The target is a bacterial DUF4258 domain-containing protein.

Target sequence: MIQRNITPQEVDIIVTDPDGAIKQSQDKFIYYKKIKYRGDNLLAAVTVQKKRAVLEVITVMINFEVKK

Starting nanobody, numbered sequentially along its chain: EVQLVESGGGLVQPGGSLRLSCTASGMISSILNMGWYRQAPGNQRELAATITSRGNLIYADSVKGRFTISRDKNTVYLQMNSLKPEDTAVYYCHLLQRVEYLTYEHYWGQGTQVTVSS

Predicted complex (target, then binder):
């Protein structure tokens, strides 16, 4: 059974231990991870660097596809 | 504000060992990751080792089997064995904490030099 709800703990997992990252712009990054107990493909957290050291998650997606 | 203080760097011969330590102080709330990044001249800063709040140990492929990370509360240790010249770098202590819902903050130490040379 595939779960669609994404918990705060799952967002922490993506941010702390991503499988990969994509730089979208100078301050915007997508971190993604396959979380095994979920039935989804990749989860992705879209983040923005607000200050030199501050990272804010603005969107989380399921079934994210990595493209070139 | 959080401060990170590193120690343990130095000069060592190939095959030697060093033990780094880093202590966090200040406004500590919810530590998620604590560990070490390194940067050699002309290169980007890269992860060497980190430990997550869930206890997962994450190592760069280049150091697996040679480096061991551990943590005791607000102090993280990096045991570096079988050191190679390519391990030469400035090692930066790193801390990631959640400061509020969906907002995370990175903290960095000033760095400690590790030089592996004959």
């Amino acid at each position: 059974m595939i779960q669609r709800n994404i918990t705060p703990q799952e967002v922490d997992i993506i941010v702390t231990d991503p499988d990969g990252a994509i730089k979208q712009s100078q301050d915007k990054f997508i971190y993604y991870k396959k979380i095994k107990y979920r039935g989804d493909n990749l989860l992705a957290a879209v983040t923005v660097q607000k200050k030199r050291a501050v990272l804010e998650v603005i969107t989380v997606m399921i079934n994210f596809e990595v493209k070139k | 504000e959080v401060q990170l203080v590193e120690s343990g760097g130095g000069l060592v011969q190939p095959g030697g060992s060093l033990r780094l330590s880093c202590t966090a102080s200040g406004m500590i709330s919810s530590i998620l990751n604590m560990g070490w990044y390194r940067q050699a001249p002309g290169n980007q800063r890269e992860l060497a080792a980190t430990i997550t709040s869930r206890g997962n140990l994450i190592y760069a492929d280049s150091v697996k089997g040679r480096f061991t990370i551990s943590r005791d509360k607000n102090t993280v240790y990096l045991q570096m064995n079988s050191l190679k010249p390519e391990d030469t770098a400035v090692y930066y202590c790193h801390l990631l904490q959640r400061v509020e819902y969906l907002t995370y903050e990175h903290y960095w130490g000033q760095g400690t030099q590790v030089t592996v040379s004959s």

All structures and outcomes here come from computational prediction, and real binding may differ.

The first round combines R54G, L102N and Y104N, and is predicted to destabilize the complex. In the starting nanobody, CDR2's Arg54 rests on target Ile13, while CDR3's Leu102 and Tyr104 cover target Val11, Val15 and Val57. Tyr104 also hydrogen-bonds to target Asp12. The variant cannot be placed reliably, perhaps because small, polar asparagines cover the valines poorly. The starting nanobody remains the best design so far.

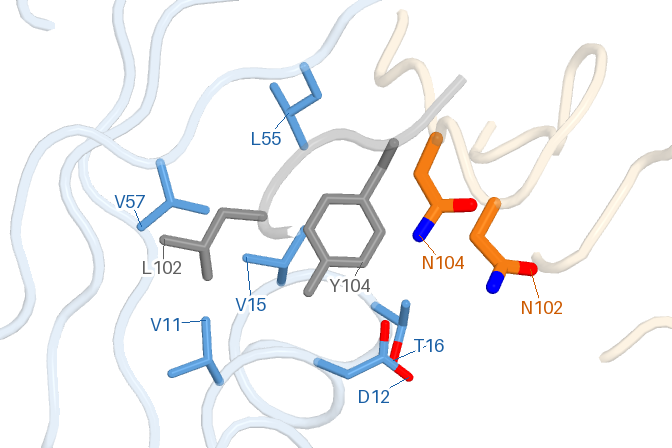
Y104N and L102N near target Val11, Asp12, Val15 and Val57, with old side chains gray, new ones orange and target residues blue. Throughout, dashed lines are the polar contacts of just the one model drawn; a bond that most other predictions lack is treated as absent in the text.

Next come I58H, R98N and Y104F, together predicted to be very damaging. The binder's Ile58 lies against target Asp17, and its Arg98 forms a salt bridge with target Asp12. Asparagine lacks arginine's charge and phenylalanine lacks tyrosine's hydroxyl, so Asp12 may lose both polar partners. The variant's position is uncertain, and the swaps are dropped.

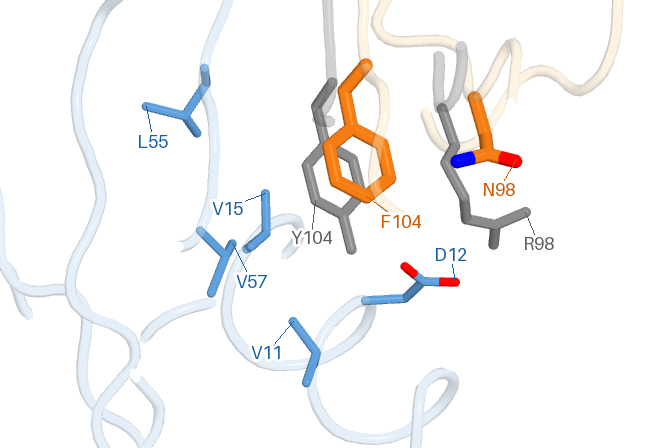
Y104F and R98N, laid onto the earlier pose, near target Asp12, Val15 and Val57.

Pairing R54L with H106R is predicted to be advantageous. Leu54 gives up arginine's contact with target Ile13, and CDR3's Arg106 keeps histidine's backbone hydrogen bond to target Ala53. Binder Leu32 leaves target Thr16, but binder Leu96, Thr103 and Tyr107 now meet target Val15, Glu56 and Ala53, respectively. A better-seated CDR3 may explain the gain, and both swaps are carried forward.

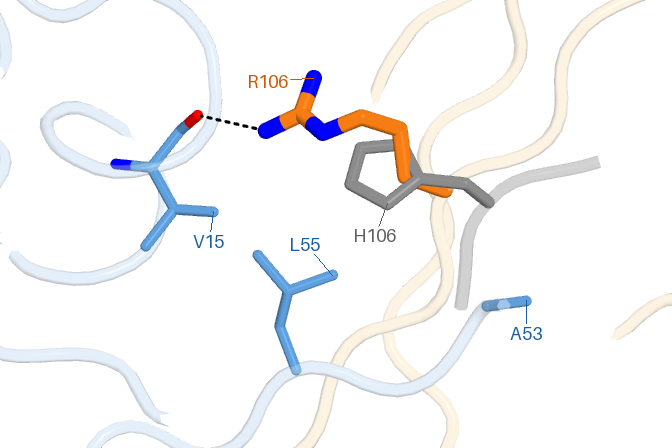
H106R beside target Val15, Ala53 and Leu55.

With N33S, R98N and Y104H, the complex is predicted to be strongly destabilized. Asn33, in CDR1, had rested on target Thr16, while binder Arg98 and Tyr104 both held target Asp12. No dependable pose emerges. Removing the charge and shrinking the ring beside Asp12 is a plausible cause, and the set is discarded.

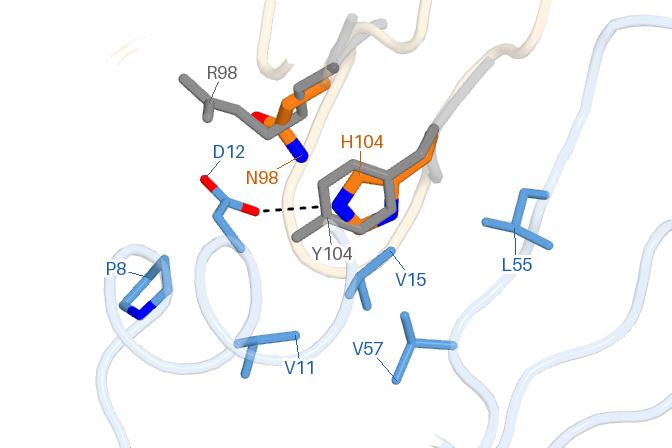
Y104H and R98N near target Pro8, Asp12 and Val15.

E105D alone is predicted to be damaging. The binder's Glu105 lies along target Ala53 and Val54, whereas aspartate only grazes them, and binder Thr103 loses its contact with target Glu56. Since the charge is unchanged, glutamate's extra carbon probably supplies useful reach. Glu105 stays.

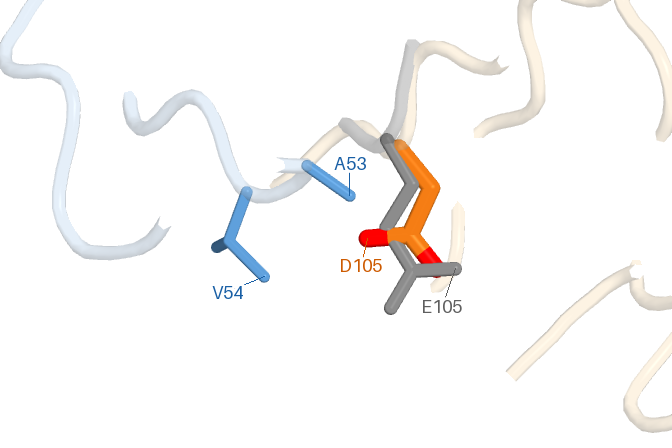
E105D beside target Ala53 and Val54.

L96S, at the base of CDR3, is predicted to be tolerated. Serine keeps leucine's contact with target Thr16 but lets go of Val15. Binder Leu32 replaces Asn33 against Thr16, Thr103 leaves target Glu56, and Arg106 gains a hydrogen bond to target Tyr31. These shifts may cancel out, and the swap is not adopted.

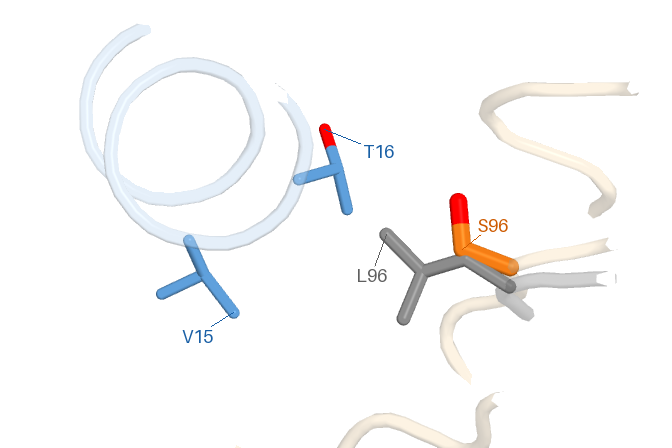
L96S beside target Val15 and Thr16.

Restoring histidine with R106H is predicted to destabilize the complex. The backbone bond to target Ala53 survives and binder Leu32 regains target Thr16, but binder Leu96 and Tyr107 lose their packing on target Val15 and Ala53. In this setting arginine seems to help indirectly, by positioning its neighbors, so it is kept.

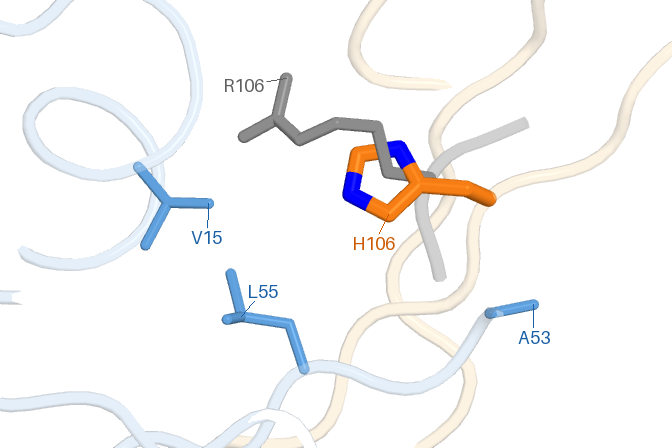
R106H beside target Val15, Ala53 and Leu55.

The following round tests N33S by itself, and the swap is predicted to stabilize the complex. The binder's asparagine sat against target Thr16, which serine merely brushes. No new contact explains the improvement, though a smaller side chain might ease crowding. This variant becomes the best design so far, suggesting that the other swaps caused the earlier loss involving N33S.

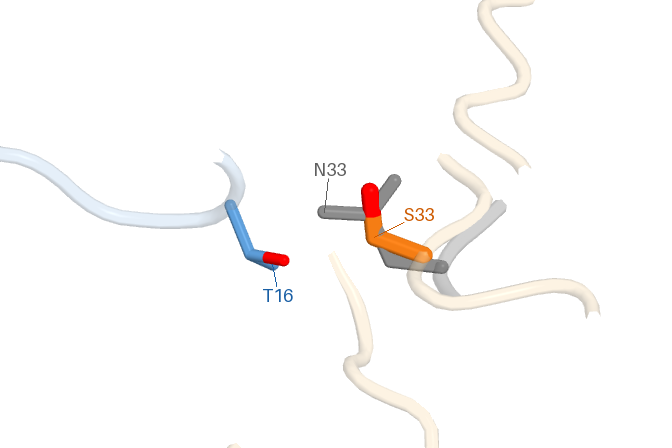
N33S beside target Thr16.

I58L, L96V and T103V are jointly predicted to be neutral. Binder Leu58 draws back from target Asp17, Val96 keeps target Thr16 but misses Val15, and Val103 skims the target's strand as threonine did. Possibly in compensation, binder Leu32 reaches Thr16 and Arg106 engages target Tyr31 and Leu55. None of the swaps is retained.

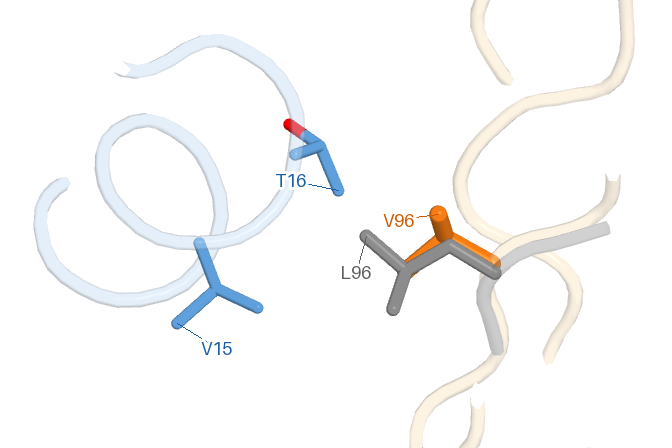
L96V beside target Val15 and Thr16.

Y104W together with Y107P is predicted to be severely damaging. The binder's Tyr104 fits among target Asp12, Val15 and Val57, with its backbone bonded to Leu55, while Tyr107 rests on target Ala53. The variant has no trustworthy placement. Tryptophan may be too bulky and proline may distort CDR3, so both tyrosines stay.

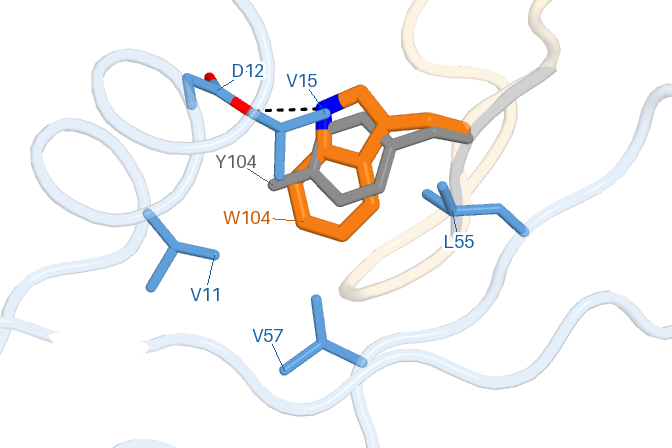
Y104W among target Asp12, Val15, Leu55 and Val57.

The combination of L32S, L102I and Y104D is predicted to destabilize the complex greatly. Binder Leu32 had leaned on target Asp12, and Leu102 on target Val11 and Val57. The new contacts cannot be read with confidence, but replacing Tyr104 with aspartate probably removes cover from the valines and brings a repelling charge near Asp12. The set is rejected.

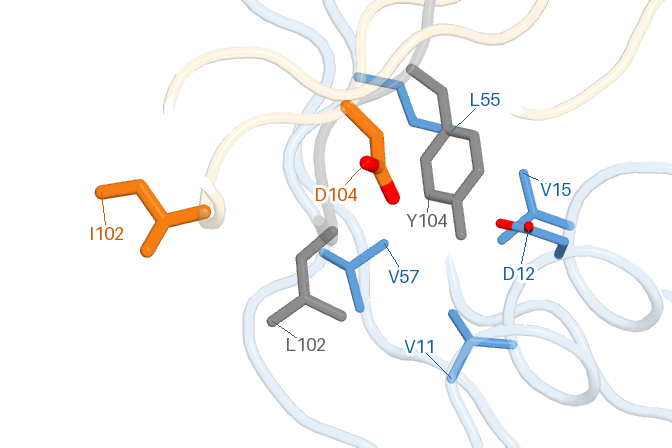
Y104D and L102I near target Val11, Asp12 and Val57.

For I58N with E105F, the prediction is a large destabilization. Binder Asn58 trades packing on target Asp17 for a hydrogen bond, while Phe105 touches target Val54 but no longer Ala53. Binder Leu102 also loses target Val11, and Tyr107 loses Ala53. The new bond apparently cannot repay the disturbed CDR3 packing, and neither swap is kept.

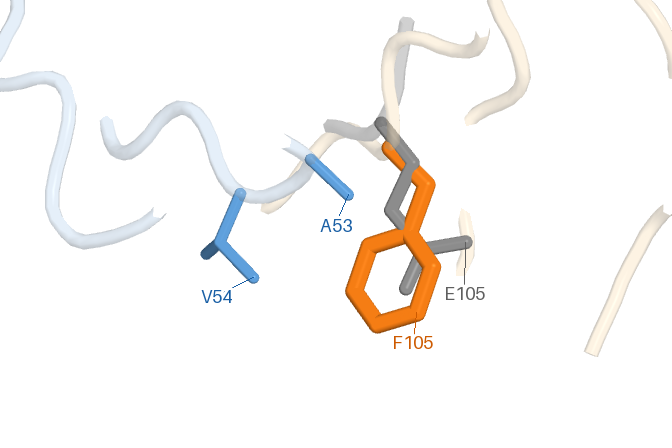
E105F beside target Ala53 and Val54.

V99I is predicted to be tolerated. Neither valine nor isoleucine makes a lasting contact with the target from this CDR3 position, so the added carbon probably has nothing to act on. The best design so far keeps its valine.

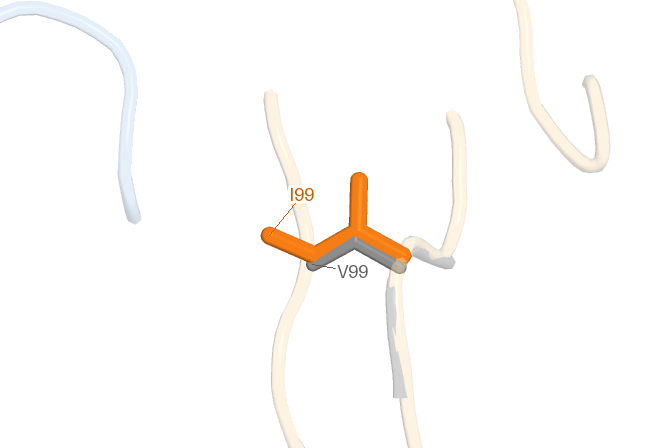
V99I, with no target residue close enough to be drawn.

Another round joins I58T and Y104R, which are predicted to be highly damaging. They replace the binder residues lying on target Asp17 and on the patch around Asp12, and the pose becomes unreliable. Arginine could in principle pair with Asp12, but may be a poor substitute for a flat ring against target Val15 and Val57. Both are dropped.

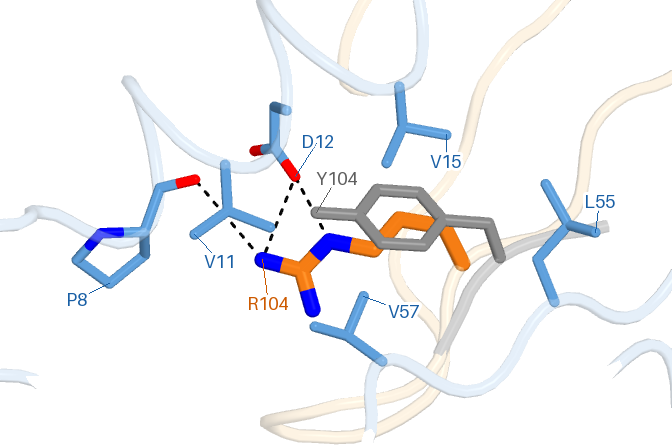
Y104R near target Asp12, Val15 and Val57.

In CDR1, L32V and S33G are together predicted to destabilize the complex. Binder Val32 still meets target Asp12, and Gly33 grazes target Thr16 as serine did, so the contacts offer no explanation. Glycine's flexibility or valine's branching next to the backbone might unsettle the loop. The pair is set aside.

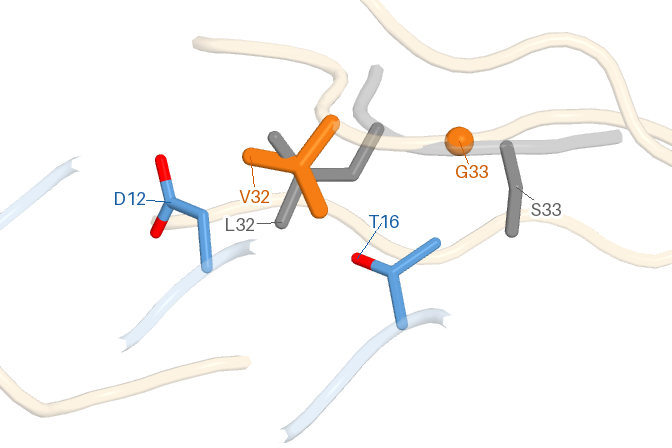
L32V and S33G beside target Asp12 and Thr16.

L32I with L96V is predicted to be damaging. Binder Ile32 adds target Thr16 to its Asp12 contact and Arg106 reaches target Leu55, while Val96 loses target Val15. Because L96V was tolerated in other company, suspicion falls on isoleucine, which branches like valine, although the pairing cannot prove it. Both leucines remain.

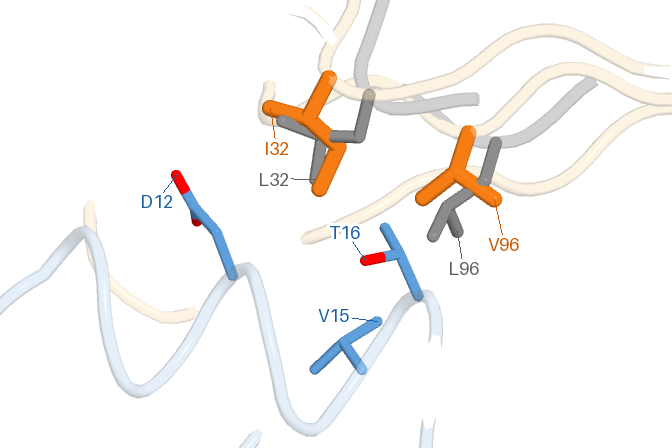
L32I and L96V near target Asp12, Val15 and Thr16.

I58Y and Y104H, made together, are predicted to destabilize the complex sharply. Binder Ile58's site by target Asp17 receives a bulky ring, and no credible pose results. Arg98 is intact this time, hinting that its salt bridge cannot make up for a smaller, more polar ring replacing Tyr104. The best design so far is unchanged.

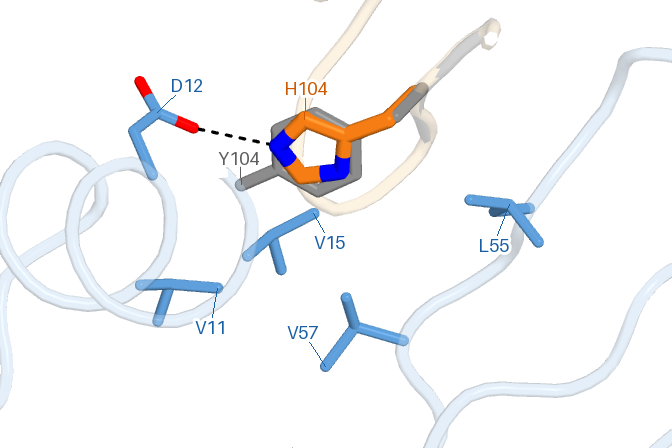
Y104H among target Val11, Asp12, Val15 and Val57.

Combining L32A, N56S and R106H is predicted to be advantageous. Binder Ala32 still touches target Asp12, and CDR2's Ser56 brushes target Ile13, where asparagine had no regular contact. His106 keeps the backbone bond to target Ala53 and also packs against it. Binder Ser33 gains a hydrogen bond and packing with target Thr16, and Thr52 settles on Ile13, while Tyr101, Glu105 and Tyr107 lose target Pro8, Val54 and Ala53, respectively. Since R106H alone was unfavorable, the smaller side chains may be letting CDR1 and CDR2 approach the target's helix, though no swap can be credited separately. All three are kept.

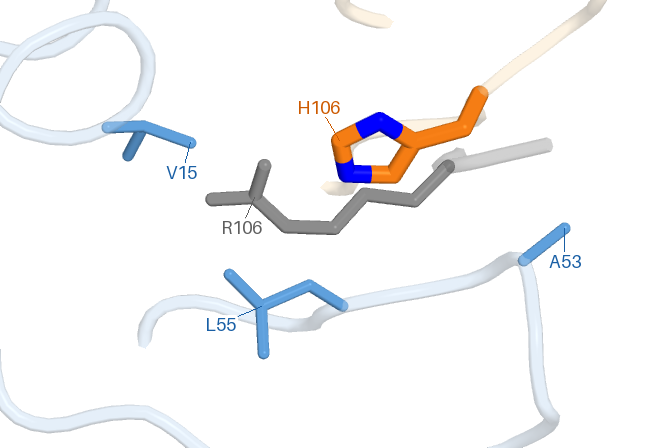
R106H beside target Val15, Ala53 and Leu55.

This variant is the best overall. It differs from the start by L32A, N33S, R54L and N56S, has a confidently modelled interface, and is predicted to form a much more stable complex.

Final nanobody: EVQLVESGGGLVQPGGSLRLSCTASGMISSIASMGWYRQAPGNQRELAATITSLGSLIYADSVKGRFTISRDKNTVYLQMNSLKPEDTAVYYCHLLQRVEYLTYEHYWGQGTQVTVSS

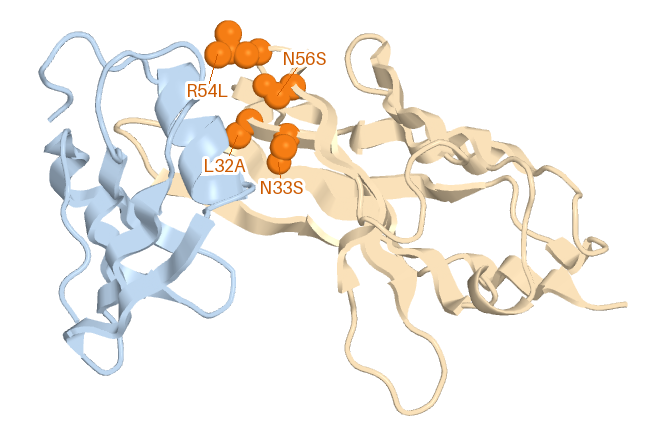
The final complex, with the target pale blue, the binder pale orange and side chains that differ from the start as orange spheres.

The predictions favor a binder whose CDR3 spans the target's helix and the strand beside it. Binder residues 102, 104 and 106 make backbone hydrogen bonds to target Val57, Leu55 and Ala53. Leucine at 102 suits the hydrophobic patch of target Ile2, Pro8, Val11 and Val57. Tyrosine at 104 offers both a ring for the valines and a hydrogen-bond donor for target Asp12, which also pairs with binder Arg98 and Ser53. Every variant replacing Tyr104 fares worse, although each carries other swaps too.

Along the helix, the predictions favor small side chains: serine at binder position 33, next to target Thr16, and, less certainly, alanine at 32 and serine at 56. Binder Thr52 and Leu54 end up covering target Ile13, with Ile58 against Asp17. Positions 96 and 99 allow some variation, and the choice of histidine or arginine at 106 appears to depend on its surroundings.

The modelled outcomes argue against replacing Tyr104, removing Arg98's charge or shortening Glu105, and more tentatively against phenylalanine at 105, valine or isoleucine at 32 and glycine at 33. They give no reason to add a hydrogen bond at the edge of the interface if CDR3 packing is lost along the way.